Client: The target is the plasmid stabilization protein ParE from Brevundimonas: MKVRLSAQARTDLLGHIAWLDDRSPSAADRAEAAIYLAIDLLTLFPLSGSSCADSTRQFPVRFGRDGYVLRYQVMPDHLLVRRIFHSRQERD

My starting nanobody is: QVQLQESGGGLVQPGGSLRLSCAASGRIDGYYAMSWFRQAPGKEREFVAVAFWDDGNTFYADSVQGRFTVSRDDAKNTVYLQMNSLKPEDTAVYYCAILIRRGRFRSEVYWGQGTQVTVSS

In silico complex, binder last:
Amino acid sequence: MKVRLSAQARTDLLGHIAWLDDRSPSAADRAEAAIYLAIDLLTLFPLSGSSCADSTRQFPVRFGRDGYVLRYQVMPDHLLVRRIFHSRQERD
Amino acid sequence: QVQLQESGGGLVQPGGSLRLSCAASGRIDGYYAMSWFRQAPGKEREFVAVAFWDDGNTFYADSVQGRFTVSRDDAKNTVYLQMNSLKPEDTAVYYCAILIRRGRFRSEVYWGQGTQVTVSS
């Protein structure tokens, strides 16, 4: 299954990685790897995350004391990552 | 370049327990996630549990949450699945997989051969 990140999810990812890179380049590398490994798992098994409203799902990615939540949707021919929230970020 | 071997499957009565092992051999350099999947007869393969290289970063399918525990032994390159309170619907072939990110744009997936778990009275 192919994966696509929405424009907002790409912006989310870049923001999170830039924030970490400014503080610790090695932490930024590890966080990016964890996020993409989770996406890889979801492209193989799209129903692995927990169901949410509006036909979306979420998959948590913990990283140290912080973490991220991938909000995604399973489309007929691809997985659409809609958002990548930080764990302390309010989510609708 | 990575080979996975599952073990520990078998026949068990409802309410029983089993512990599966997945030993990885070969080069595991990079960031990785070791996962368990299962496939029941006539059904699609489904996610069970995942453990990332970072301690405490685990996630479980809703159907097994609270009953199954994934853990790993980095010294042995081995991941375990402790399955408690087993039910007939847990009957499946269980597969181990490792997802490895060897660089910013390179990822690999390796699969084991599977081990049968049968829960029946």

How does it sit?

Consultant: Nothing here is measured; the structures and the effect of each change come from computer prediction. Numbering runs sequentially along each chain, not by an antibody scheme.

The binder lies along a target helix. Its Y31, F52 and W53 cover the stretch from target D29 to A38, while its F47, V50 and L99 surround target L41. In CDR3, binder R101 and S107 make polar contacts with target D40, and the framework meets target F45.

Client: True or false: I to V at position 100 with S to G at 107 barely alters binding.

Consultant: False; predicted binding deteriorates sharply, with no reliable pose. In CDR3, I100 grazes target L37 and S107 hydrogen-bonds to target D40. Glycine removes that hydroxyl and may loosen the loop, but either change could be responsible.

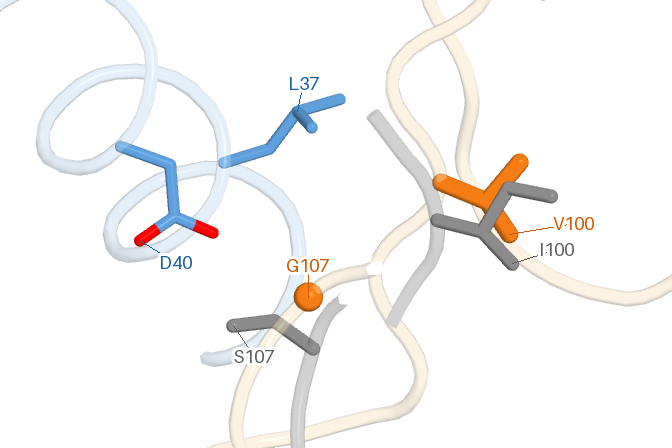
S107G and I100V near target L37 and D40, with old side chains gray, new ones orange and target residues blue. The close-ups each come from a single predicted structure, whose polar contacts are dashed; only those that persist from model to model count as bonds in the text.

Client: Do S to M at 35, D to G at 55 and N to G at 57 strengthen or weaken the complex?

Consultant: They weaken it, and the prediction finds no dependable pose. Binder S35 only brushes target L41, D55 has no steady contact, and N57 hydrogen-bonds to the backbone of target R62. These contacts don't establish a cause.

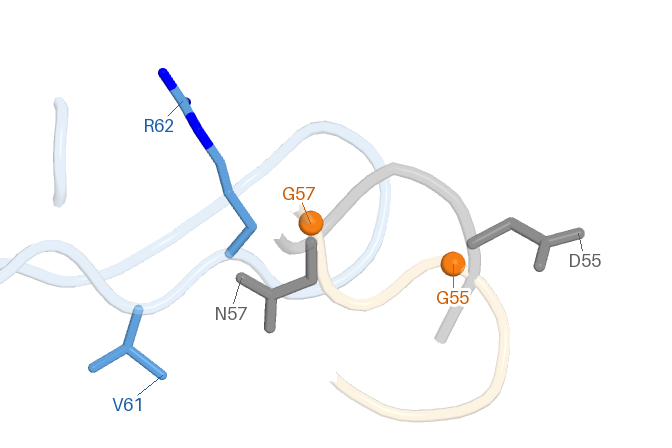
N57G and D55G, with target V61 and R62.

Client: True or false: R to K at 102 with R to P at 104 strengthens binding.

Consultant: False; predicted binding is essentially unchanged. CDR3 position 102 has no steady contact either way. Proline trades a salt bridge to target E32 for a light touch on target Y36, which binder F105 now meets too. We keep the parent sequence.

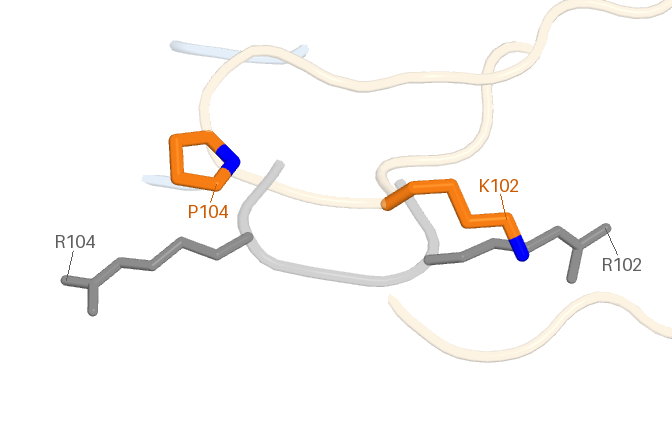
R104P and R102K, with the old binder laid onto the new pose.

Client: True or false: N to G at 57, R to N at 106 and E to D at 108 make little difference.

Consultant: False; predicted binding improves, and this becomes the parent sequence. Binder G57 gives up the bond to target R62, N106 gains a backbone hydrogen bond to target D40, and D108 makes no steady contact. Binder F105 also reaches target V3. A better-seated CDR3 may explain it, though no change is isolated.

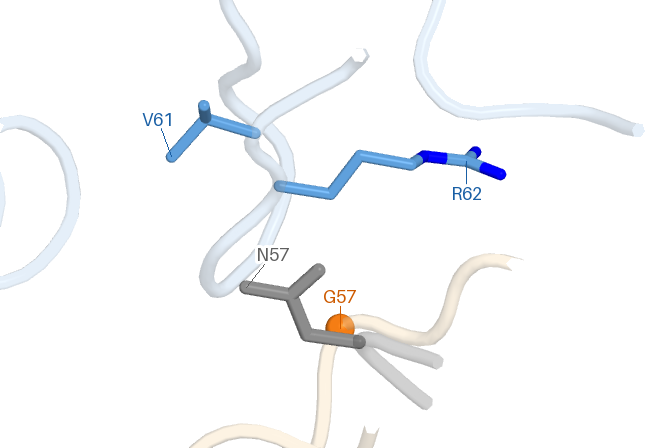
N57G beside target V61 and R62.

Client: Do D to G at 55 and R to P at 104 strengthen or weaken the complex?

Consultant: They strengthen it in the model, and both carry forward. In the parent sequence, D55 now has a salt bridge to target R30, and R104 hydrogen-bonds to target Y36. Both bonds go, while proline keeps the packing on Y36. It may stiffen CDR3, but the earlier mutant containing it gains nothing, so the credit is uncertain.

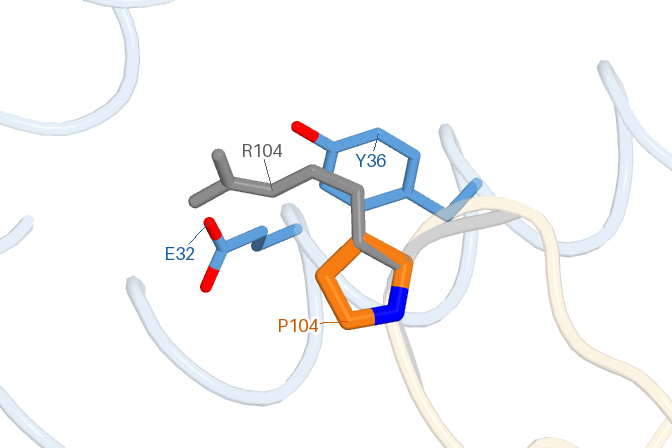
R104P beside target E32 and Y36.

Client: True or false: P to A at 104, F to Y at 105 and S to R at 107 strengthen binding.

Consultant: False; predicted binding gets much weaker, with no trustworthy pose. Binder P104 rests on target Y36, F105 among target V3, L5, Y36 and I39, and S107 against target D40. A hydroxyl may suit that greasy patch poorly, and arginine may crowd the serine's place.

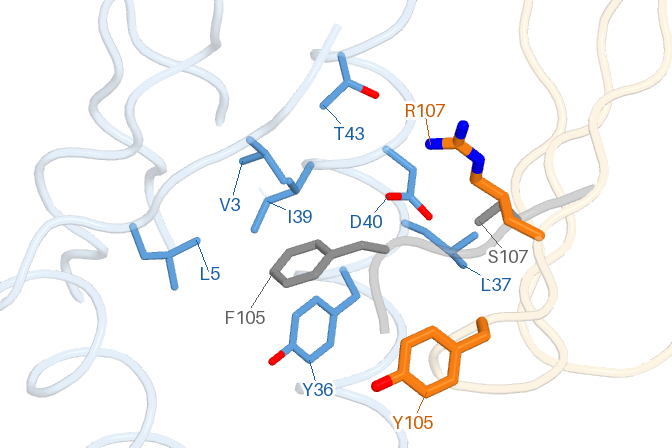
F105Y and S107R laid onto the earlier pose, near target V3, L5, Y36, I39 and D40.

Client: True or false: R to V at 101 hardly affects binding.

Consultant: False; predicted binding deteriorates. In the parent sequence, this CDR3 arginine packs on target A33 and L37. Valine keeps only L37, probably because it is too short, and binder Y31 loses a hydrogen bond to target D29.

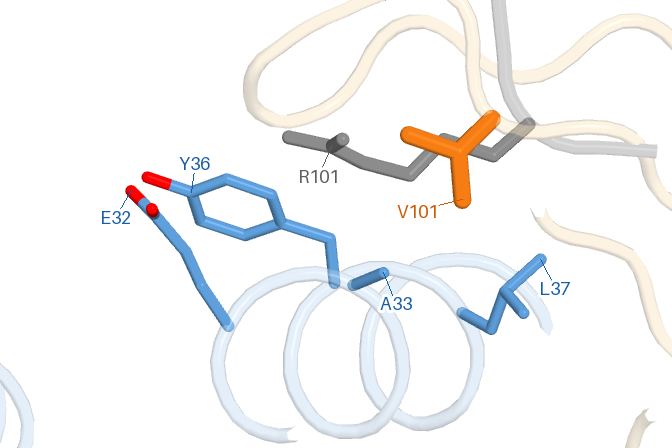
R101V near target A33, Y36 and L37.

Client: Does R to L at 101 strengthen or weaken the complex?

Consultant: It strengthens the modelled complex and joins the parent sequence. Leucine keeps target A33 and L37 and adds Y36. This helix face seems to favor a nonpolar side chain with more reach than valine.

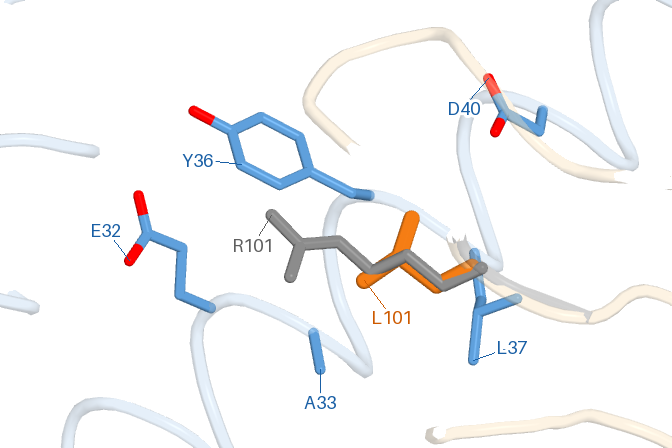
R101L near target A33, Y36, L37 and D40.

Client: True or false: Y to L at 32, G to F at 57 and L to R at 101 strengthen binding.

Consultant: False; predicted binding gets far weaker. Binder position 32 remains marginal, and R101 swaps leucine's packing for a salt bridge to target D40. Binder F57 lands on target R30, A33, A34, L37 and F63, but the pose shifts and binder Y31 loses target R30 and A33. The new ring may displace the original fit.

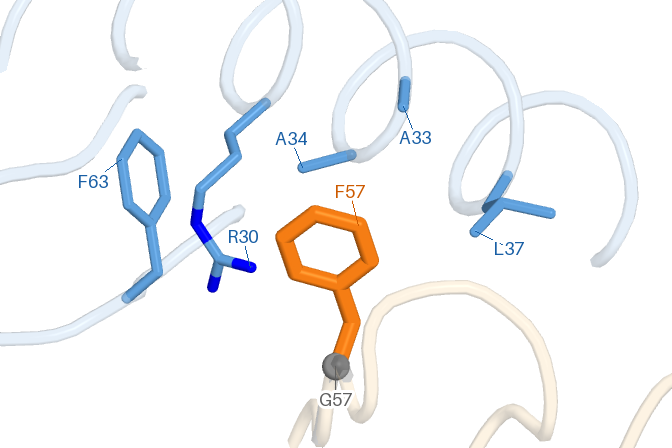
G57F with target R30, A33, A34, L37 and F63, the old binder laid onto the new pose.

Client: True or false: G to E at 57, F to I at 59 and F to N at 105 leave binding much as it is.

Consultant: False; predicted binding deteriorates. Binder E57 gains a salt bridge to target R62, and I59 still packs on target F59 and P60. But N105 only skims the patch that phenylalanine fills, losing target L5 altogether. That lost nonpolar packing is the likeliest cost.

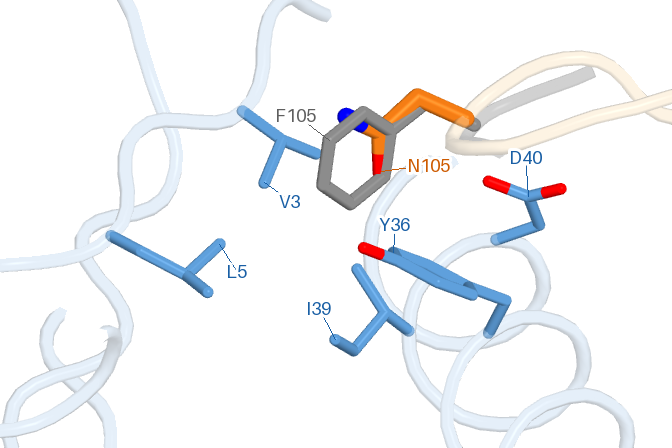
F105N near target V3, L5, Y36, I39 and D40.

Client: Do Y to D at 31, G to Y at 56 and V to F at 109 strengthen or weaken the complex?

Consultant: The prediction is that they weaken it greatly. Binder Y56 gains target F63 and G64, and F109 adds target F45 to L44. In CDR1, however, D31 loses target R30 and brings a negative charge near target D29. That could hurt, as could the added bulk elsewhere.

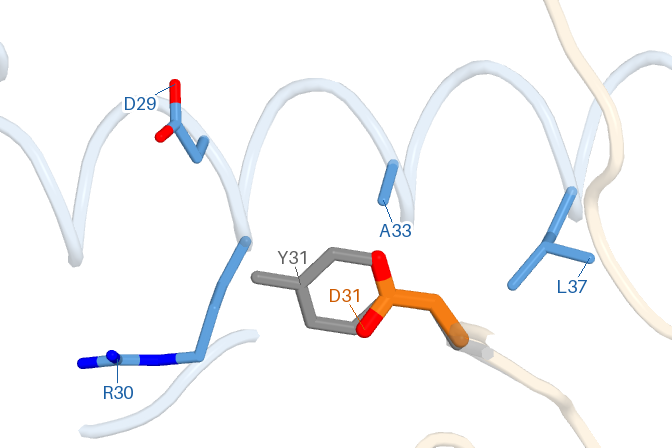
Y31D near target D29, R30, A33 and L37.

Client: True or false: F to Y at 59 strengthens binding.

Consultant: False; computed binding is about the same, so the parent sequence stays. This CDR2 ring still packs on target F59 and P60. Its new hydroxyl bonds to target S50, perhaps only replacing a bond to water.

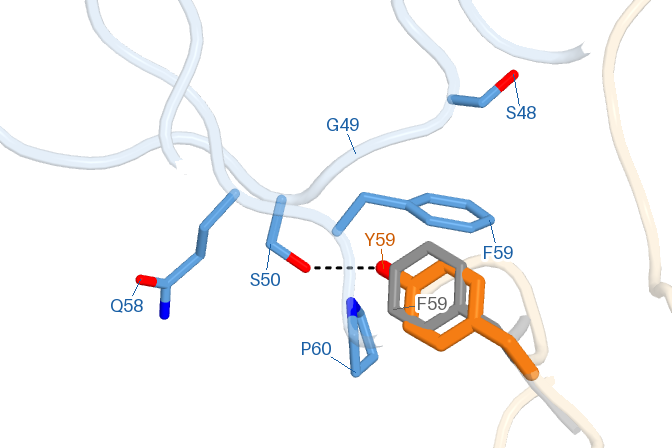
Binder F59Y near target S50, F59 and P60.

Client: True or false: A to E at 33, S to P at 35 and I to W at 100 have little effect.

Consultant: False; predicted binding deteriorates badly. Binder E33 and P35 press closer to target L37 and L41, while W100 loses isoleucine's slight touch on L37. Binder V50 and F52 also lose contacts on that helix. A charge against leucine and a proline in a strand are both plausible liabilities.

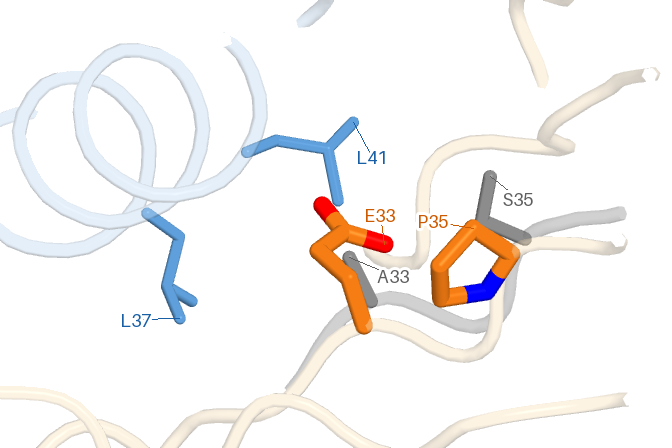
Binder A33E and S35P near target L37 and L41.

Client: Do F to Y at 59 and L to T at 101 strengthen or weaken the complex?

Consultant: They weaken it in the model. Binder Y59 again bonds to target S50 and is neutral alone, which points to threonine. Short and branched like valine, it keeps target L37 but loses A33 and Y36.

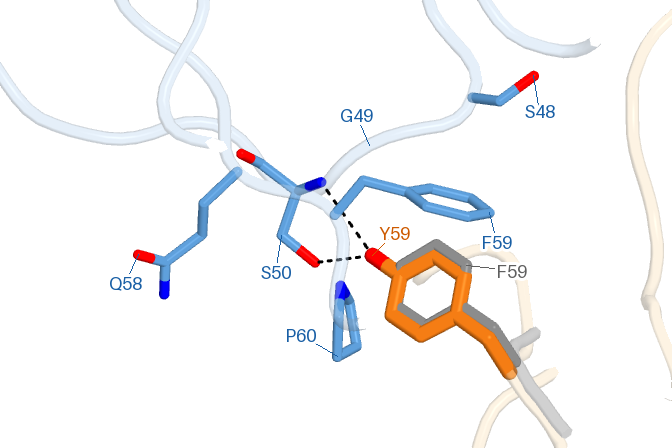
Binder F59Y near target S48, S50, F59 and P60.

Client: True or false: S to M at 35 with D to V at 54 strengthens binding.

Consultant: True, predicted binding improves, and both carry forward. Where serine grazes target L41, methionine packs on L41 and F45. Binder position 54 moves from the edge of target F63 and G64 onto R30, A33 and A34, as binder W53 leaves R30 and A33. Better nonpolar coverage probably helps, though M35 also appears in an earlier, weaker mutant, so context seems to matter.

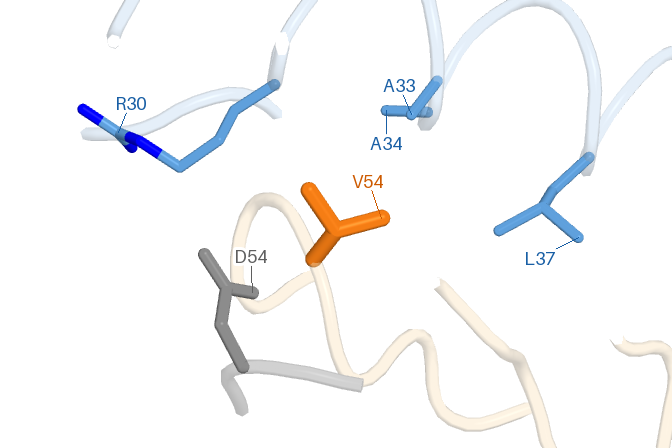
D54V with target R30, A33, A34 and L37, the old binder laid onto the new pose.

Client: True or false: N to Q at 106 changes binding very little.

Consultant: True, as predicted. Either amide in this CDR3 position only brushes target D40, so the extra length seems to offer nothing. We keep asparagine.

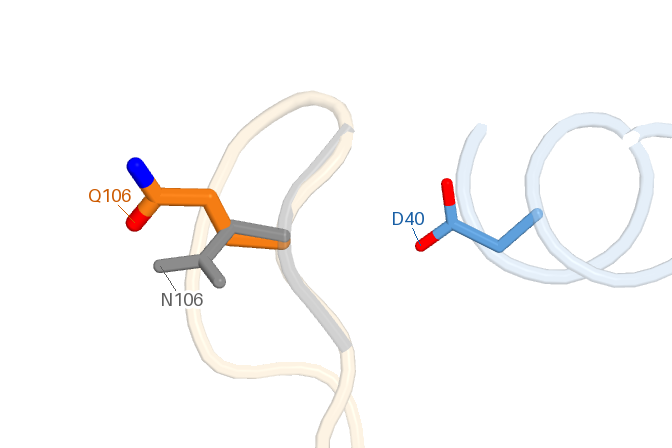
N106Q beside target D40.

Client: Which design comes out best overall?

Consultant: The current parent sequence, carrying S35M, D54V, D55G, N57G, R101L, P in place of R104, R106N and E108D. Its modelled interface is confident, and it is predicted to bind far better than the start: QVQLQESGGGLVQPGGSLRLSCAASGRIDGYYAMMWFRQAPGKEREFVAVAFWVGGGTFYADSVQGRFTVSRDDAKNTVYLQMNSLKPEDTAVYYCAILILRGPFNSDVYWGQGTQVTVSS

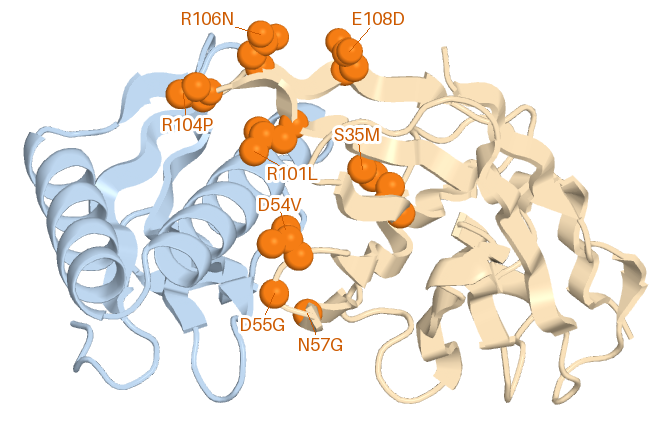
The final complex, with target pale blue, binder pale orange and side chains differing from the start as orange spheres.

Client: What does this target want from a binder?

Consultant: The predictions favor nonpolar coverage of the helix from target A33 to L44 and its neighboring surfaces. The clearest case is binder position 101, where leucine spans target A33, Y36 and L37 and outperforms arginine, valine and threonine.

With less certainty, since these changes come in groups, they favor phenylalanine at binder 105 for the patch around target V3, L5 and I39, a small hydrogen-bonding serine at 107 for target D40, and tyrosine at 31 by target D29 and R30. Binder M35 and V54 add nonpolar packing, while F47, V50, F52 and L99 cover target L37 and L41. Binder position 59 accepts phenylalanine or tyrosine.

They disfavor short side chains at binder 101, and mutants that put polar groups at 105 or bulk at 56 and 57. A new salt bridge or hydrogen bond does not by itself promise better predicted binding, least of all when nonpolar packing is lost alongside it.